# A helical minibinder on a TIGR02444 family protein

The surface covered by the binder combined the end of a helix bearing acidic and aromatic side chains, a neighbouring loop rich in threonine, and a charged helical patch. It belonged to a TIGR02444 family protein from Alteromonadaceae, and the binder was a 94-residue miniprotein. All structures and binding effects described here came from computation rather than measurement.

Target sequence: MTSAPELTPALFWQHSLAVYAKPGVASACLTLQDDYQVNVNLLLFYQWCYCNQVRVRPSLNNALNTVISQTDAAIQAHREVRRKAKGTSNYEQLKQDELSLEAAQQAALVEAYHHRLPEPEGEREIEQLGIESLYHWLALPTTTETTTLINTVLKA

Starting binder sequence: MSIEELERELESLFEEIERLIREQLKSGLAKEVNIKYYFKLLKRMKSLREETREDREKMSPEDFKKDLEEYIEKARRQLERVKMTIREEREAAQ

Each trial mutated the best design so far, called the parent sequence. Mutations always refer to the binder.

## The second helix and the charged patch

Trial 1 introduced Y37W and L48I, and the variant beat the parent sequence on predicted affinity. In the binder's second helix, Tyr37 had rested against the target's Tyr36, Leu140 and Pro141. Tryptophan kept these partners and also reached Ala139, suggesting that a broader ring suited this largely nonpolar spot. Position 48 made no lasting contact before or after, though its influence could not be excluded. Both mutations were kept.

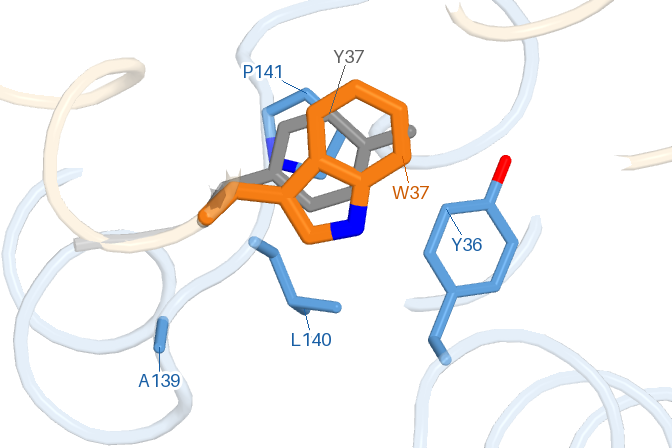
Y37W beside target Tyr36, Ala139, Leu140 and Pro141, with the old side chain gray, the new one orange and target residues blue. Dashes in these pictures mark polar contacts in a single prediction; some don't hold up in repeat predictions, and the text doesn't count them.

Trial 2 combined R44K, D67N and E70R, a roughly neutral change for predicted binding. Lysine at 44 lay against the target's Gln37 as arginine had. Asn67 gave up a salt bridge to the target's Arg83 but escaped the like charge of Glu80, while Arg70 paired with Glu80 and approached Arg83. Attraction and repulsion may have cancelled on this mixed patch. The parent stayed.

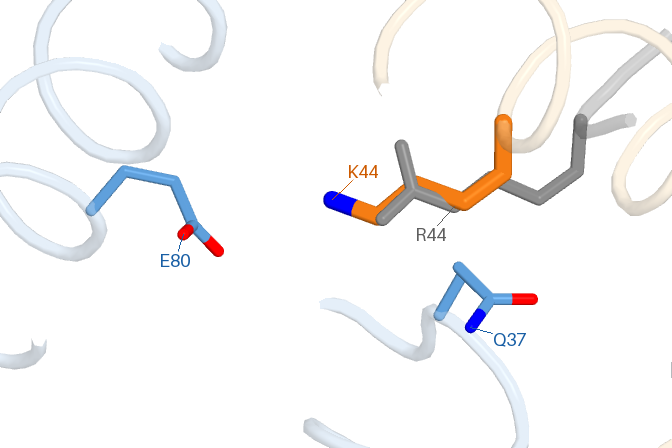
R44K with target Gln37 and Glu80.

Trial 3 checked W37Y and E70D in silico, and they looked like a downgrade. The restored tyrosine touched the target's Tyr36 and Pro141 but lost Ala139 and Leu140, and Asp70 lost a marginal contact with Arg83. Together with trial 1, this pointed toward tryptophan at 37, although neither trial changed it alone. The variant was dropped.

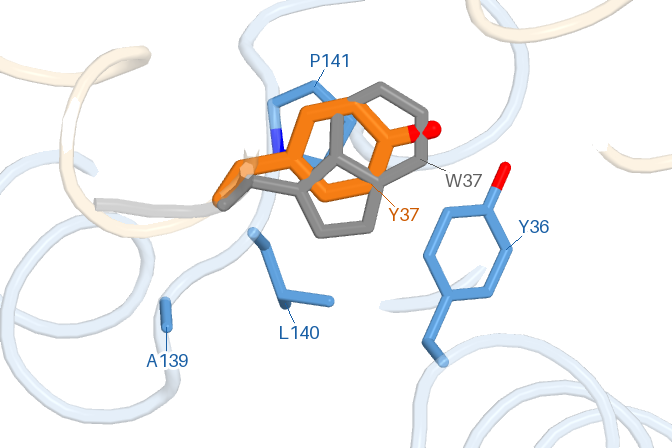
W37Y with target Tyr36, Ala139, Leu140 and Pro141.

## Around the target's Asp35 and Tyr36

Trial 4, with E51I, K58E and Q78W, was predicted to stabilize the complex. In the binder's third helix, Gln78 had hydrogen-bonded to the backbone of the target's Asp35. Trp78 bonded to the backbone of Asp34 instead and lay against Asp35, offering both a donor and a broad face. Glu58 gained a salt bridge to the target's Lys84, and Ile51 grazed Glu80 and Arg83. The binder's Trp37 also lost the target's Leu140 but gained a hydrogen bond to Gln37. Any of the mutations could have contributed, and all were carried forward.

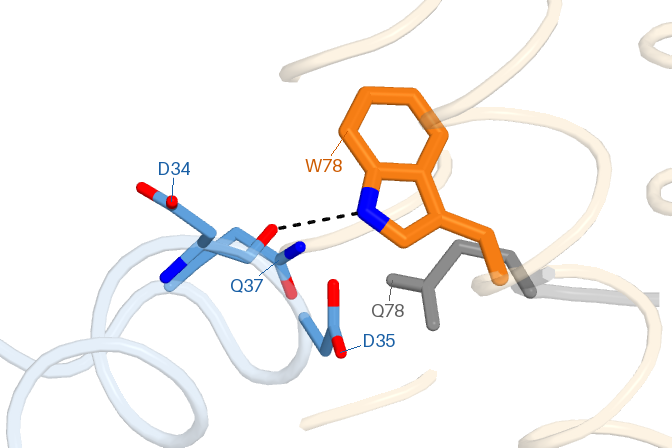
Q78W with target Asp34, Asp35 and Gln37.

Trial 5 made K40L, E58K and R81W, and the variant lost heavily to the parent on predicted affinity. No reliable binding arrangement emerged, so only the old contacts offered clues. The binder's Lys40 had hydrogen-bonded to the target backbone at Tyr36, Gln37, Leu138 and Ala139, which a leucine side chain cannot do. Arg81 had formed salt bridges with the target's Asp35 and Glu145, and Glu58 with Lys84. Removing so much polar complementarity was a plausible cause, and the parent stood.

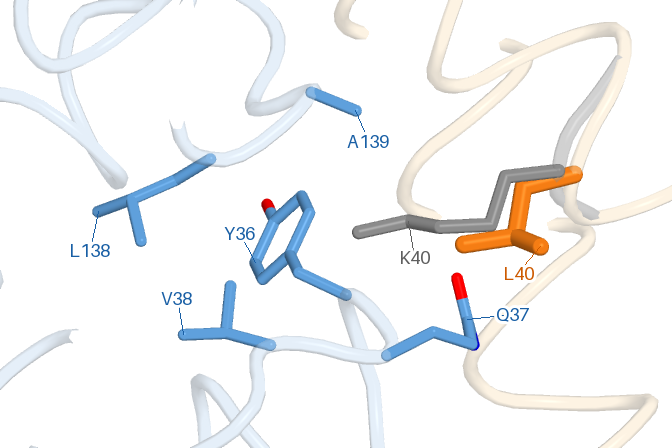
K40L, superimposed on the parent's pose, with target Tyr36, Gln37, Val38, Leu138 and Ala139.

Trial 6 brought in R81N, M84Y and T85Y, a large downgrade to predicted binding, and was discarded. The model could not place this variant confidently. Asparagine lacked the charge and reach of the binder's Arg81. Met84 had only brushed the target's Tyr36 and Glu145, and Thr85 had sat against Thr143, so the tyrosines may also have crowded the interface.

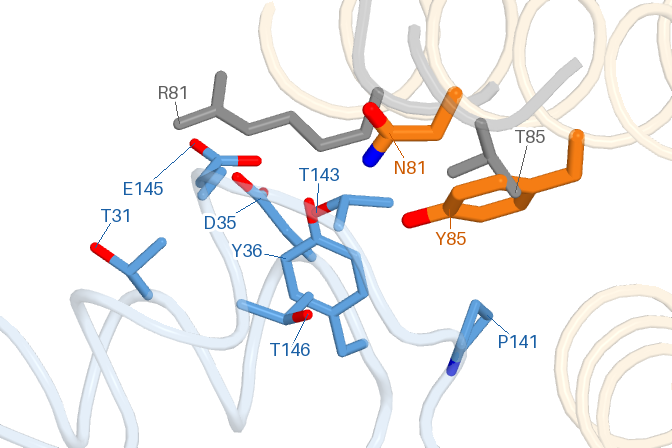
R81N and T85Y near target Asp35, Tyr36, Pro141, Thr143 and Glu145.

## Along the target's threonine-rich loop

Trial 7 tested K31V, L41K and E88I, which looked much worse in silico and were not retained. The binding mode was uncertain. The binder's Lys31 and Leu41 had been marginal partners of the target's Thr142 and Gln37, respectively. Glu88, however, had lain against Thr143 and hydrogen-bonded to Thr144, including its backbone. A carboxylate suits such donors and isoleucine cannot replace it, making E88I a reasonable suspect.

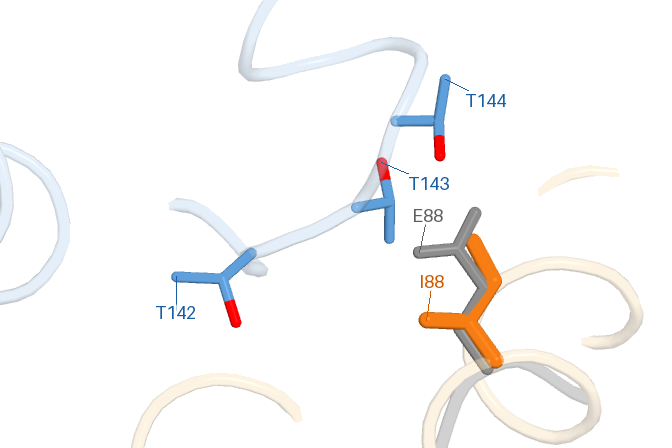
E88I, overlaid on the parent's pose, with target Thr142, Thr143 and Thr144.

Trial 8, comprising K36Q, R81K and T85I, was predicted to destabilize the complex severely. The contacts did not explain this. The binder's Gln36 added a hydrogen bond to the target's His136, Lys81 preserved the salt bridges to Asp35 and Glu145, and Ile85 touched Pro141 as well as Thr143. Despite these apparently reasonable interactions, the parent remained.

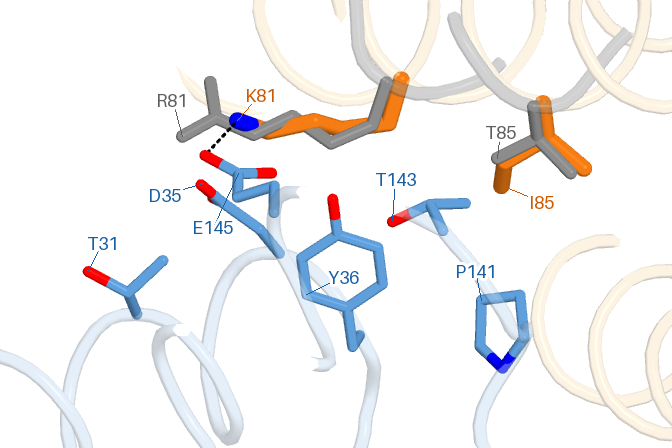
R81K and T85I near target Asp35, Tyr36, Pro141, Thr143 and Glu145.

Trial 9 paired V33Q with W37L, and the variant fell far behind the parent on predicted affinity. It had no dependable modelled position and was set aside. The binder's Val33 had nestled against the target's Tyr135 and His136, while Trp37 had covered Tyr36 and Pro141 and hydrogen-bonded to Gln37. Glutamine brought polarity to a nonpolar contact, and leucine removed both ring and donor. Either could have mattered.

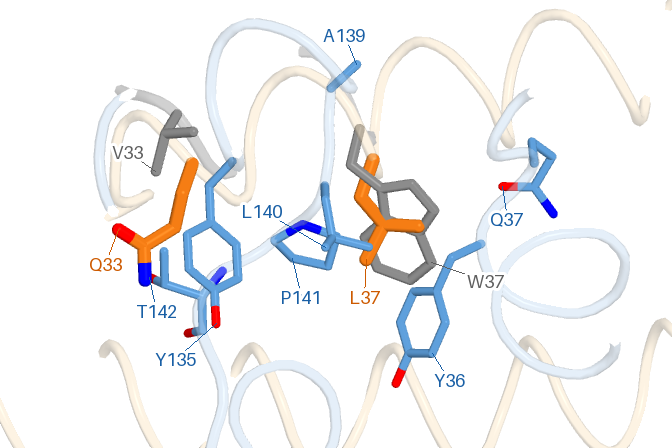
W37L and V33Q, placed on the parent's pose, near target Tyr36, Gln37, Tyr135, Pro141 and Thr142.

## The rim of the interface

Trial 10 made Q24D, F39N and Y71F, an upgrade to predicted binding. Positions 24 and 39 had no persistent target contact in either form. The binder's Tyr71 had skimmed the target's Glu80 and Arg83, whereas Phe71 skimmed only Arg83. Elsewhere, the binder's Thr85 gained contact with the target's Pro141, and Lys40 lost its bond to the Ala139 backbone. These small shifts gave no clear explanation, though an indirect effect on helix packing was possible. The variant became the parent.

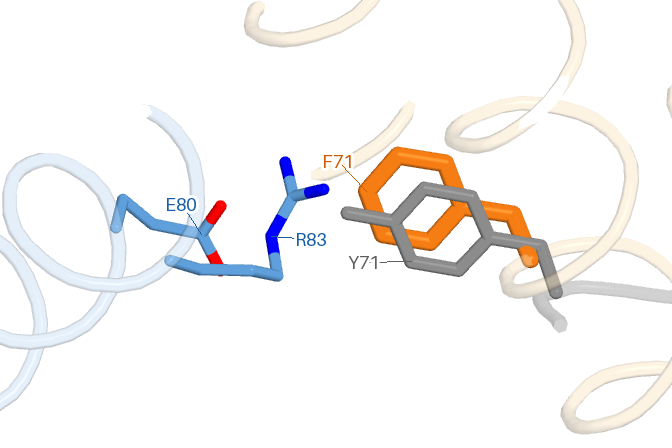
Y71F with target Glu80 and Arg83.

## The third helix between Asp35 and Glu145 of the target

Trial 11 examined E9K, K66R and R81K, which looked like a wash in silico. Positions 9 and 66 stayed out of steady contact. Lys81 maintained the salt bridges to the target's Asp35 and Glu145 and still lay against Tyr36. Lysine thus seemed an adequate substitute, shifting suspicion in trial 8 toward K36Q or T85I, although the background differed. The parent was unchanged.

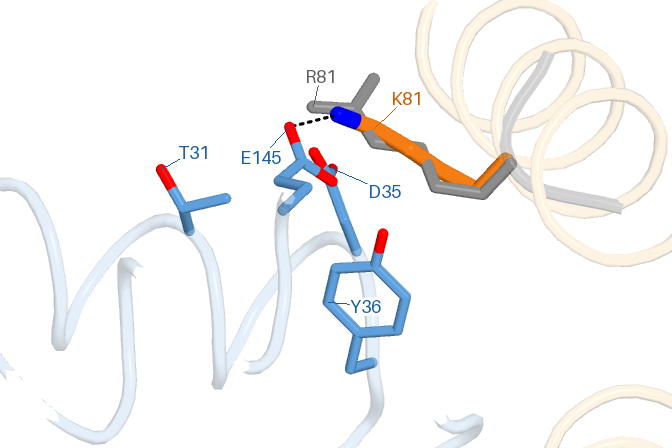
R81K with target Thr31, Asp35, Tyr36 and Glu145.

Trial 12, with K31R, L41F and E88D, greatly destabilized the modelled complex and was rejected. Asp88 kept its charge but lost the hydrogen bonds to the target's Thr144, probably because it was too short. Arg31 lost the bond that lysine made to the target's Thr142 in this parent. Phe41 settled against the target's Asp35 and Gln37, while the binder's Trp37 lost its bond to Gln37. The added packing apparently could not offset these losses.

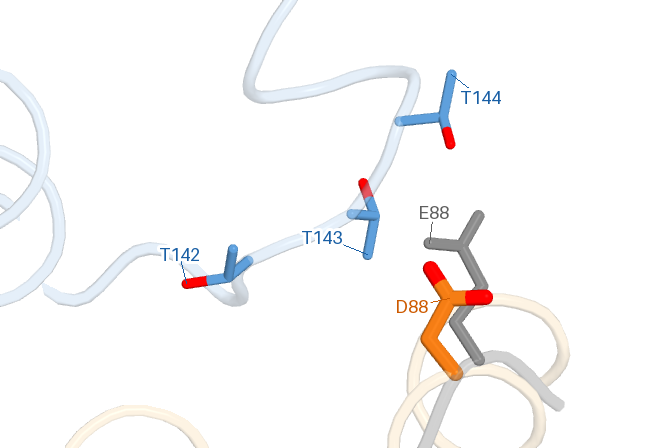
E88D with target Thr142, Thr143 and Thr144.

Trial 13 combined F71W and R81E, and the variant trailed the parent badly on predicted affinity. Glu81 found hydrogen bonds to the target's Tyr36 and Thr143, but forfeited the salt bridges and sat near the like-charged Glu145. Trp71 made no stable contact. Charge reversal was the likelier cause, even though the binder's Lys74 now paired with the target's Asp35. The parent was retained.

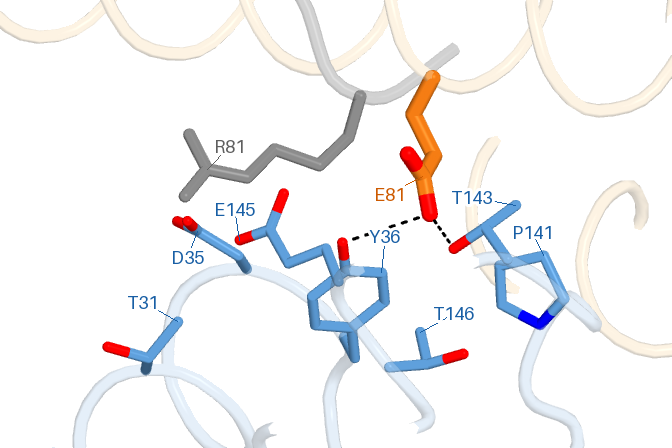
R81E near target Asp35, Tyr36, Thr143 and Glu145.

Trial 14 introduced E58D, D67M and R81Y, a downgrade to predicted binding that was not adopted. Tyr81 hydrogen-bonded to the target's Asp35 and lay against Tyr36 and Glu145, but could form no salt bridge. Met67 lost the ionic link to the target's Arg83, and Asp58 lost a faint contact with Lys84. The penalty was milder than in trial 13, perhaps because tyrosine brought no opposing charge.

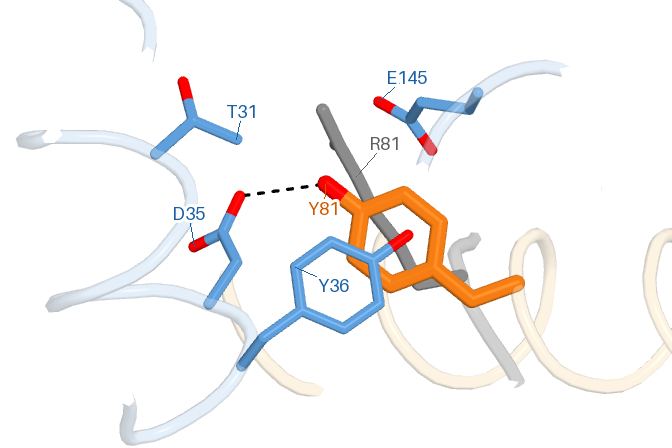
R81Y with target Thr31, Asp35, Tyr36 and Glu145.

Trial 15 checked F71V, R81E and E88D, which looked like a major downgrade in silico. Glu81 again traded salt bridges for hydrogen bonds to the target's Tyr36 and Thr143. Asp88 no longer reached the target's Thr144, and Val71 lost touch with Arg83. The pattern echoed trials 12 and 13 without separating the causes, and the parent stayed.

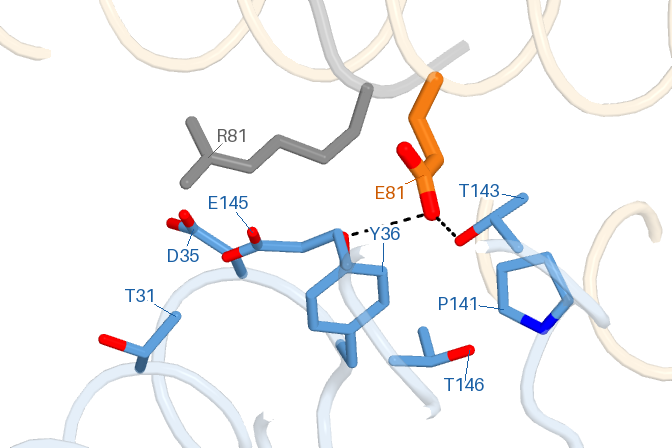
R81E beside target Asp35, Tyr36, Pro141, Thr143 and Glu145.

## The assembled interface

The best design came from trial 10 and carried Q24D, Y37W, F39N, L48I, E51I, K58E, Y71F and Q78W. It was predicted to bind far better than the start, with a confidently modelled interface.

Final binder sequence: MSIEELERELESLFEEIERLIREDLKSGLAKEVNIKWYNKLLKRMKSIREITREDREEMSPEDFKKDLEEFIEKARRWLERVKMTIREEREAAQ

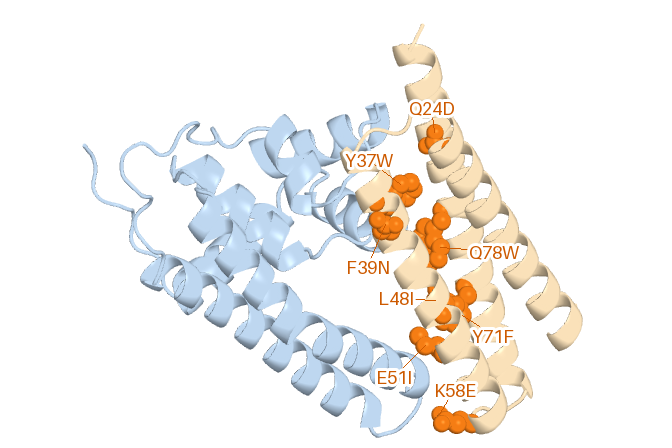
The final complex, with the target pale blue, the binder pale orange and side chains that differ from the start as orange spheres.

Because mutations came in groups, the preferences at individual positions remained inferences. On the binder's second helix, the predictions favored a small nonpolar residue at 33 against the target's Tyr135 and His136, tryptophan at 37 over Tyr36 and Pro141, and lysine at 40 to donate hydrogen bonds to the loop backbone.

On the third helix, they favored tryptophan at 78 beside the target's Asp34 and Asp35, a long positive side chain at 81 between Asp35 and Glu145, threonine at 85 near Pro141, and glutamate at 88 to reach Thr144. At the rim, the binder's Arg44 complemented the target's Glu80, Asp55 paired with Arg83 and Lys84, and Asp67 with Arg83.

The predictions argued against an acidic or neutral residue at binder position 81, a shorter or nonpolar one at 88, a smaller one at 37, and the loss of the donor at 40. Extra contacts generally did not rescue designs that had given up these features.